# Fitting a minibinder to a phage HNH endonuclease

The target is an HNH endonuclease, or possibly one domain of it, from Pseudomonas phage vB_PsyM_KIL1. The site is a largely helical surface with both hydrophobic and charged side chains, which a 72-residue minibinder meets mainly through two helices.

Target sequence: MEETKIVWGPSTPWKNSVEFFTFLRGSLRRVWSKHPAKLNLVKKVRKQIPNPAGKGKALVWGFECAVCHKDFTIKEGQVDHIVAAGSLTKISDIQGFVERLLYVNENDLRLVCKLCNSTLAYAERTGLSHEDAAIEKQAIIICKRTANEVKSWITKRGGVPARLAKERREQVVKLLKEVEQ

Starting binder: DEDDEERKEKFMKKLEFLLRLFRFLQKELEEEAEKGVFSEEAFKKFISFLLLFVAMLNDDDDEEEEEEEFIN

The two are predicted to dock like this:
């Protein structure tokens, strides 16, 4: 079936395909939020770690992030698909999207920290590598500061701050790449 | 534990059934469209069934007590 034969408009509950697939995606993500394989993954990968609070119990449940390999508490984790669910913009996408999103077990999933999770999402949206996405996200955070704070940040790392905010952001990205080398 | 594995298996069986039914309905709709019998009403019915399948997968906290009666 070609998508051009599908008629959206006043005679359907949705006025266009975007409206329908936005609704469908939200509905499917609610199913995902309660997916039973998430608990199985957590049980598979969890371990006792030193309590970061420094008081109360000596040990708490935590995990090692699958991307950055640092330890976090369970509440700091997000369950991530190793293979992304993909596009959901047309009828022919539905079967594959549902399968990739929901027909998964704990071996198709990984537990990652919130920063790595947001970096993976940013990389997917932008087409950047994970490394470049992480640098861009750091630059965004740094550039939310005041202009003077951003200029100071650049100066401390040997740069001459540009007058325009756009150019300062480019300087921040460049300097962050140099630190990783 | 075994209760978590049983819940996962129930979910996967329901998902497999719904995916097979969905493939069948989508194939039938596509064949009707190729024969010139496709209609807006048939499309609306297909979408309604799709949303029902998604709602059945979302039988979560509100229906968990009913699932406790299912004994193997």
């Amino acid at each position: 079936m070609e998508e051009t034969k599908i008629v959206w408009g006043p005679s359907t509950p949705w006025k266009n395909s975007v409206e329908f697939f936005t609704f469908l995606r939200g509905s499917l993500r609610r199913v995902w939020s309660k997916h039973p394989a998430k608990l199985n993954l957590v049980k598979k990968v969890r371990k006792q770690i030193p309590n970061p609070a420094g008081k109360g119990k000596a040990l708490v449940w935590g995990f090692e992030c699958a991307v950055c390999h640092k330890d976090f508490t369970i509440k700091e984790g997000q369950v991530d698909h190793i293979v992304a669910a993909g596009s959901l913009t047309k009828i022919s996408d539905i079967q594959g999207f549902v399968e990739r999103l929901l027909y998964v077990n704990e071996n198709d999933l990984r537990l990652v920290c919130k920063l790595c999770n947001s970096t993976l999402a940013y990389a997917e949206r932008t087409g950047l590598s994970h490394e470049d996405a992480a640098i861009e996200k750091q630059a965004i955070i740094i550039c939310k500061r005041t202009a003077n704070e951003v200029k100071s940040w650049i100066t401390k790392r040997g740069g001459v701050p540009a007058r325009l905010a756009k150019e300062r952001r480019e300087q921040v990205v460049k300097l962050l790449k140099e630190v990783e080398q | 534990d075994e209760d978590d594995e049983e819940r996962k298996e129930k979910f996967m069986k329901k998902l497999e059934f719904l995916l097979r039914l969905f493939r069948f309905l989508q194939k039938e709709l596509e064949e009707e469209a190729e024969k010139g019998v496709f209609s807006e009403e048939a499309f609306k019915k297909f979408i309604s069934f799709l949303l029902l399948f998604v709602a059945m997968l979302n039988d979560d906290d509100d229906e968990e007590e009913e699932e406790e009666e299912f004994i193997n």

Every structure and outcome here comes from computation, with no laboratory measurement behind it. Each design mutates the template, meaning the best binder so far, and is compared with it.

## Where the two helices meet the target

Q: What happens if we mutate leucine 19 to phenylalanine and phenylalanine 38 to tyrosine? Leu19 rests on the target's Val98 and Glu99, while Phe38 grazes its Met1 and Lys5.

A: The design scores far below the template. No reliable pose emerges; a ring may be too bulky at 19, though either mutation could be responsible.

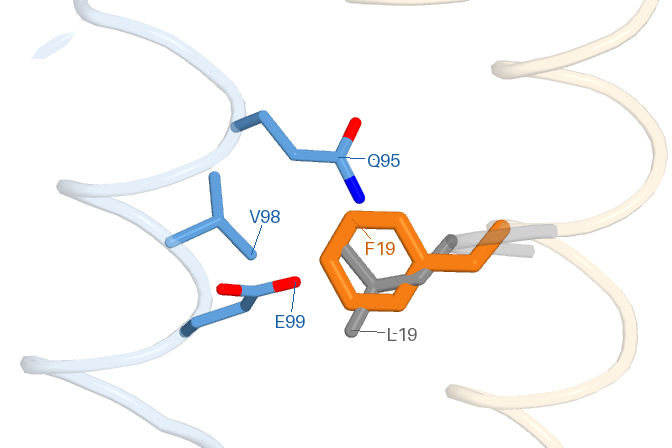
Leucine 19 to phenylalanine, overlaid on the earlier pose, with the old side chain gray, the new one orange and target Gln95, Val98 and Glu99 blue. Dashes in these pictures mark polar contacts in a single prediction; the text follows the consensus of the predictions, so the two can differ.

Q: How about phenylalanine 22 to leucine and phenylalanine 43 to leucine? Phe22 touches the target's Ile94 and Gln95, and Phe43 its Ile6 and Trp8.

A: This is a better predicted binder and becomes the template. Leu22 keeps target Gln95, and Leu43 meets Glu3, Ile6 and Val7. Binder Phe46 and Phe53 gain target Ile94 and Val98, respectively, although some contacts elsewhere disappear. Smaller side chains may let the helices settle differently.

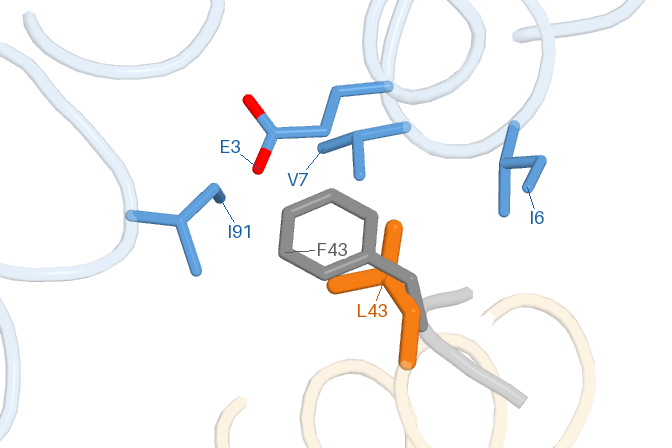
Phenylalanine 43 to leucine near target Glu3, Ile6, Val7 and Ile91, with the old binder overlaid on the new pose.

## Around the target's His35 and Ile94

Q: Next, what of phenylalanine 11 to methionine and phenylalanine 70 to leucine? Phe11 lies against the target's Val31, His35 and Pro36, and Phe70 against its Leu39.

A: The pair is predicted to be severely damaging. Met11 retains only target Pro36, and Leu70 finds no lasting partner. A flexible chain probably covers this patch less well than a flat ring, but the loss at 70 may also matter.

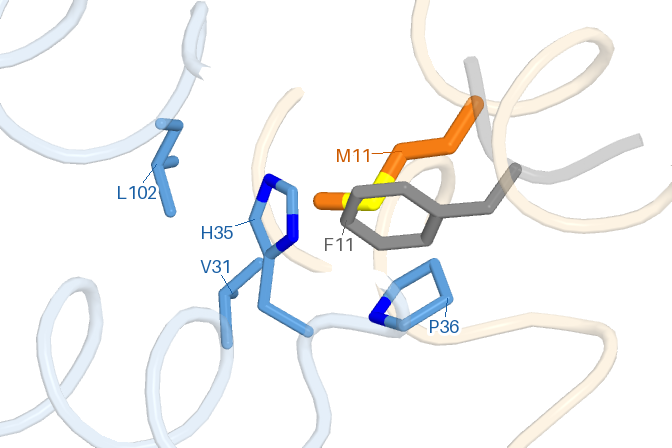
Phenylalanine 11 to methionine beside target Val31, His35, Pro36 and Leu102.

Q: And phenylalanine 11 to alanine, with aspartate 62 to glutamate? Phe11 covers that same patch, while Asp62 has no steady target contact.

A: The result is a much poorer predicted binder, without a dependable pose. Stripping the ring down to a methyl group seems a likelier cause than lengthening an unengaged acid.

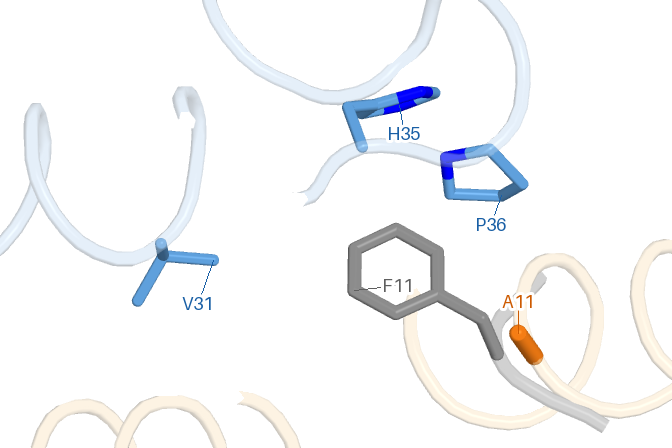
Phenylalanine 11 to alanine beside target Val31, His35 and Pro36.

Q: What about phenylalanine 11 to histidine and leucine 22 to glutamine? These change the ring on target Val31, His35 and Pro36 and the side chain on target Gln95.

A: This design scores far below the template and cannot be placed with confidence. Both mutations make a hydrophobic contact more polar, which may make burial costlier.

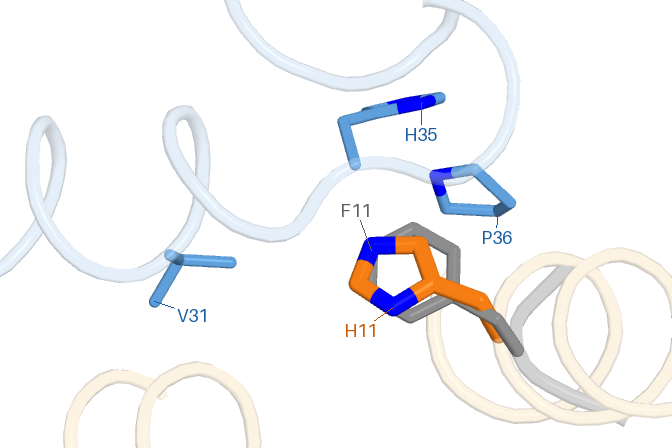
Phenylalanine 11 to histidine, overlaid on the earlier pose, near target Val31, His35 and Pro36.

Q: How do aspartate 1 to glutamate and phenylalanine 46 to leucine fare? Asp1 brushes the target's Lys43, and Phe46 sits on its Ile91 and Ile94.

A: They give a poorer predicted binder. Glu1 has no steady partner, Leu46 keeps only target Ile91, and binder Val54 loses target Leu28. Leucine may be too small to fill the space beside Ile94.

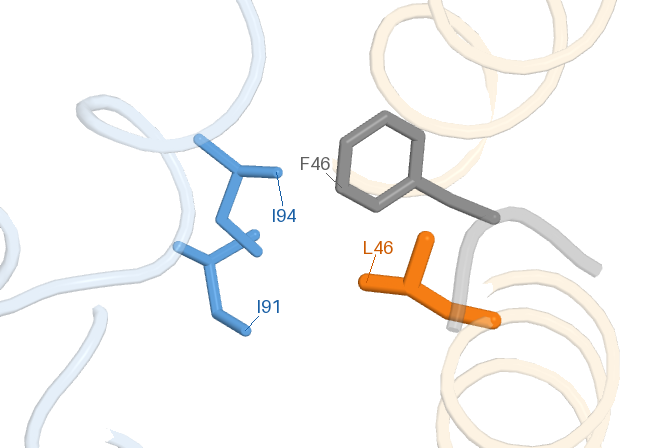
Phenylalanine 46 to leucine beside target Ile91 and Ile94.

Q: Suppose we make phenylalanine 11 to tyrosine and leucine 19 to methionine? Phe11 spans target Val31, His35 and Pro36; in this template, Leu19 touches target Glu99 and Tyr103.

A: The design scores below the template. Tyr11 loses target Val31, Met19 trades Tyr103 for Val98, and binder Glu16 loses its hydrogen bond to target Tyr103. The added hydroxyl may shift the ring, though methionine could share the blame.

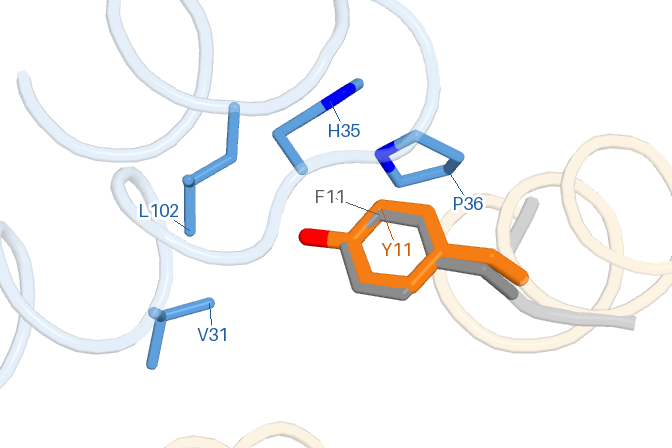
Phenylalanine 11 to tyrosine beside target Val31, His35, Pro36 and Leu102.

## Along the target's Gln95 to Tyr103

Q: What follows from leucine 19 to isoleucine and glutamine 26 to asparagine? Leu19 contacts the target's Glu99 and Tyr103, and Gln26 its Gln95.

A: The pair is predicted to be strongly advantageous, making this the new template. Both residues keep their partners, and binder Phe46 loses target Ile91, so the contacts do not explain the gain. A subtler improvement in shape is possible at either position.

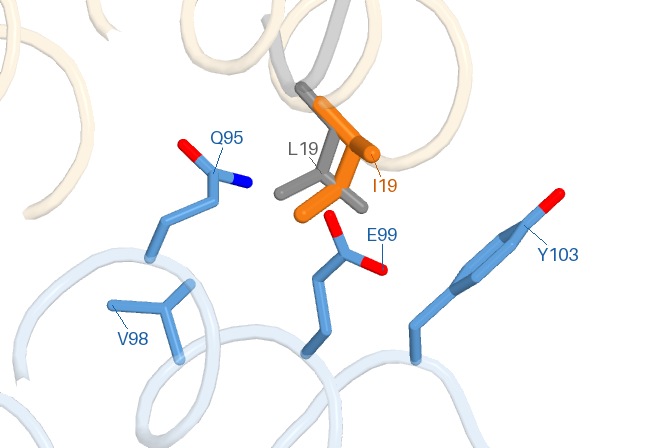
Leucine 19 to isoleucine beside target Gln95, Val98, Glu99 and Tyr103.

Q: What about leucine 15 to valine and leucine 51 to phenylalanine? Leu15 leans on the target's Leu102, and Leu51 on its Trp14.

A: This is a far poorer predicted binder. Val15 adds target Tyr103, and Phe51 adds Phe20, Phe23 and Leu24. However, binder Phe53 loses target Val98 and binder Val54 loses target Leu28. The ring may wedge its helix out of position.

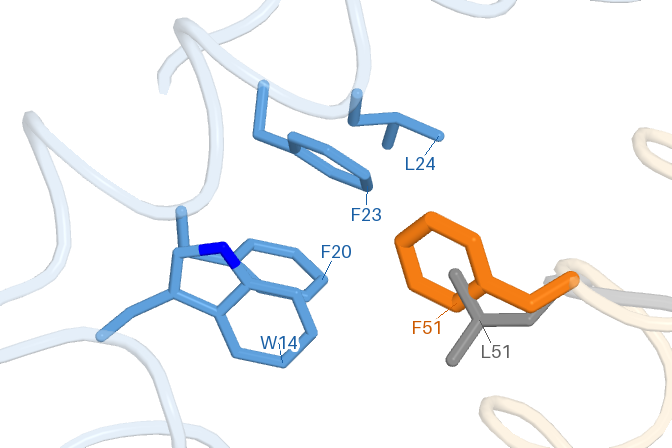
Leucine 51 to phenylalanine among target Trp14, Phe20, Phe23 and Leu24.

Q: And if leucine 15 to valine comes with glutamate 31 to alanine? Leu15 touches target Leu102, whereas Glu31 has no regular partner.

A: The design scores below the template. Val15 again reaches target Leu102 and Tyr103, Ala31 stays unengaged, and binder Phe53 again loses target Val98. Shortening residue 15 may disturb nearby packing, and the milder drop suggests that Phe51 carries its own cost.

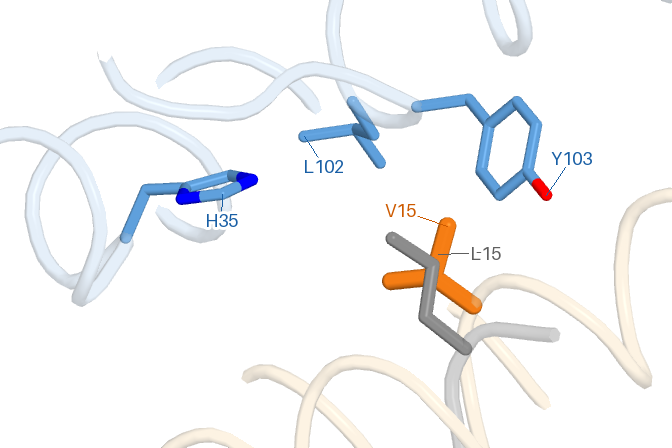
Leucine 15 to valine beside target His35, Leu102 and Tyr103.

## The binder's second helix and tail

Q: What do arginine 23 to serine and isoleucine 47 to phenylalanine do? Arg23 forms a salt bridge with the target's Glu99, and Ile47 touches its Val7.

A: Together they are predicted to be very damaging. Ser23 swaps the salt bridge for a hydrogen bond to target Gln95. Phe47 adds target Phe20, Ile91 and Ile94, while binder Leu43 loses target Val7. Lost charge pairing, crowding or both could be responsible.

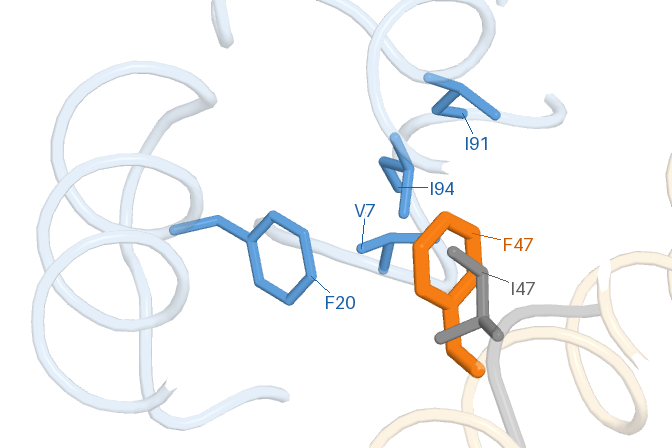
Isoleucine 47 to phenylalanine among target Val7, Phe20, Ile91 and Ile94.

Q: How about glutamate 67 to leucine and isoleucine 71 to asparagine? Glu67 makes no steady contact, and Ile71 only skims the target's Lys38, Val42 and Val79.

A: The pair is predicted to be tolerated, scoring about level, and the template stays. Neither new residue holds on to the target, so these positions probably contribute little.

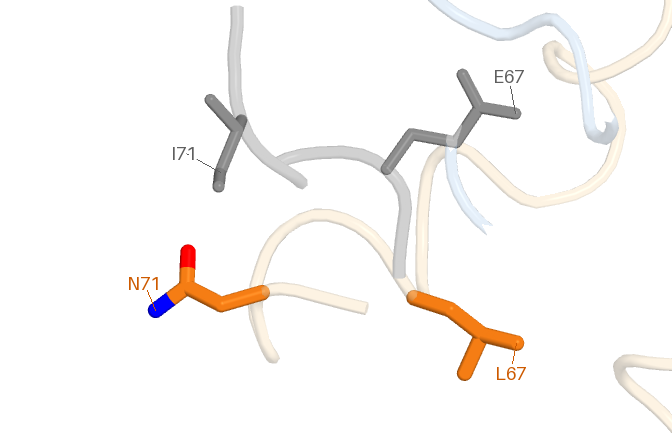
Isoleucine 71 to asparagine and glutamate 67 to leucine, with the old binder overlaid on the new pose and no target residue close enough to draw.

Q: What comes of leucine 50 to isoleucine and valine 54 to lysine? Leu50 sits against the target's Leu24 and Ile94, and Val54 against its Ser27 and Leu28.

A: The design scores far below the template, with no trustworthy pose. Burying a long, charged lysine is the likelier problem, though isoleucine's different branching could contribute.

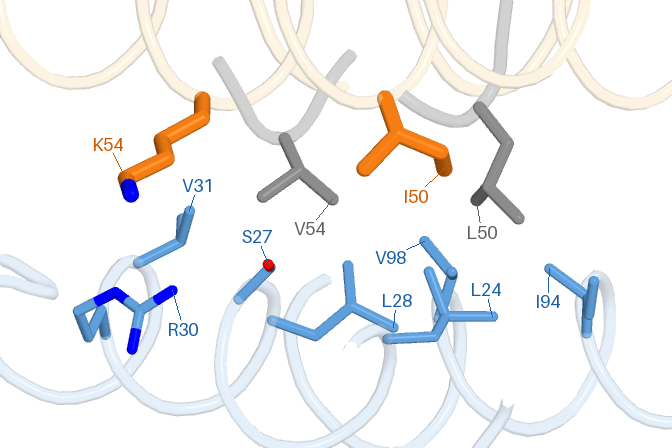
Valine 54 to lysine and leucine 50 to isoleucine near target Leu24, Ser27, Leu28 and Ile94.

## Back along the binder's first helix

Q: What about phenylalanine 11 to asparagine and glutamate 63 to arginine? Phe11 rests on target Val31, His35 and Pro36, while Glu63 lacks a steady partner.

A: This is a much poorer predicted binder, and its pose is uncertain. A small polar amide probably cannot replace the ring's hydrophobic face, although the charge reversal is not tested alone.

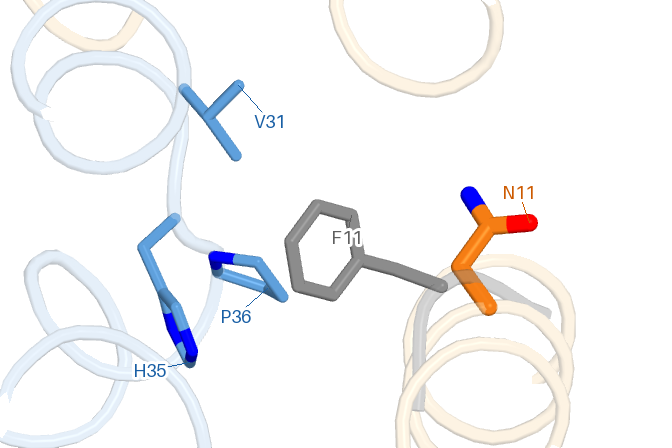
Phenylalanine 11 to asparagine beside target Val31, His35 and Pro36.

Q: And arginine 7 to phenylalanine with leucine 22 to phenylalanine? Arg7 has no lasting target contact; Leu22 now touches target Gln95 and Val98.

A: The combination is predicted to be highly damaging. Phe7 just grazes target Lys34 and Pro36, and Phe22 adds Ile94. The restored ring may crowd the interface, consistent with the earlier gain involving Leu22, but a largely exposed Phe7 could also hurt.

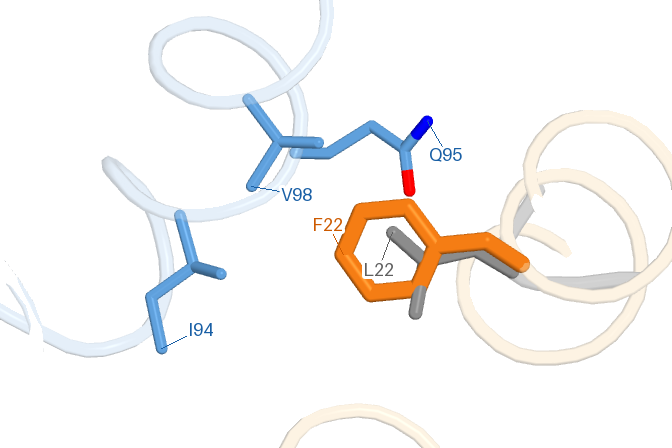
Leucine 22 to phenylalanine beside target Ile94, Gln95 and Val98.

## The whole interface

The best design carries leucine 19 to isoleucine, phenylalanine 22 to leucine, glutamine 26 to asparagine and phenylalanine 43 to leucine. It scores far above the starting binder, with a confidently predicted interface.

Final binder: DEDDEERKEKFMKKLEFLIRLLRFLNKELEEEAEKGVFSEEALKKFISFLLLFVAMLNDDDDEEEEEEEFIN

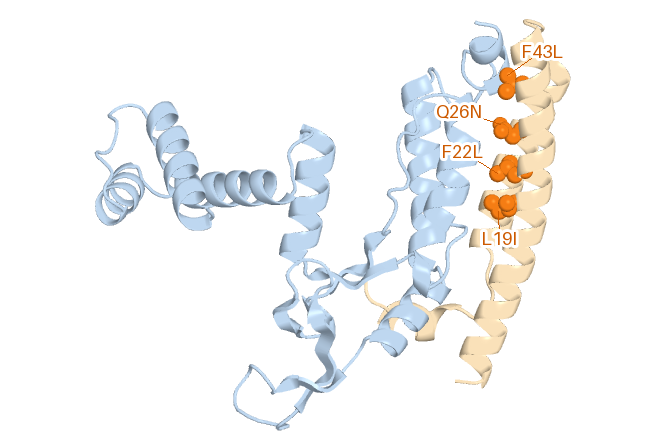
The final complex, with the target pale blue, the binder pale orange and side chains that differ from the start as orange spheres.

Because the mutations come in pairs, preferences at single positions remain inferences. On the binder's first helix, the predictions favor phenylalanine at 11 against target Val31, His35 and Pro36. They favor aliphatic Leu15, Ile19 and Leu22 along the target's Gln95 to Tyr103, with Arg23 pairing with target Glu99 and a short amide at 26.

On the second helix, they favor leucine at 43 against target Ile6 and Val7, a ring at 46 against target Ile94, and aliphatic side chains at 47, 50, 51 and 54. Positions 67 and 71 appear permissive.

The predictions argue against replacing Phe11, shrinking Leu15 or Phe46, putting a charge at 54, and adding rings at 19, 22, 47 or 51. On this surface they favor side chains that fit over those that simply touch more of the target.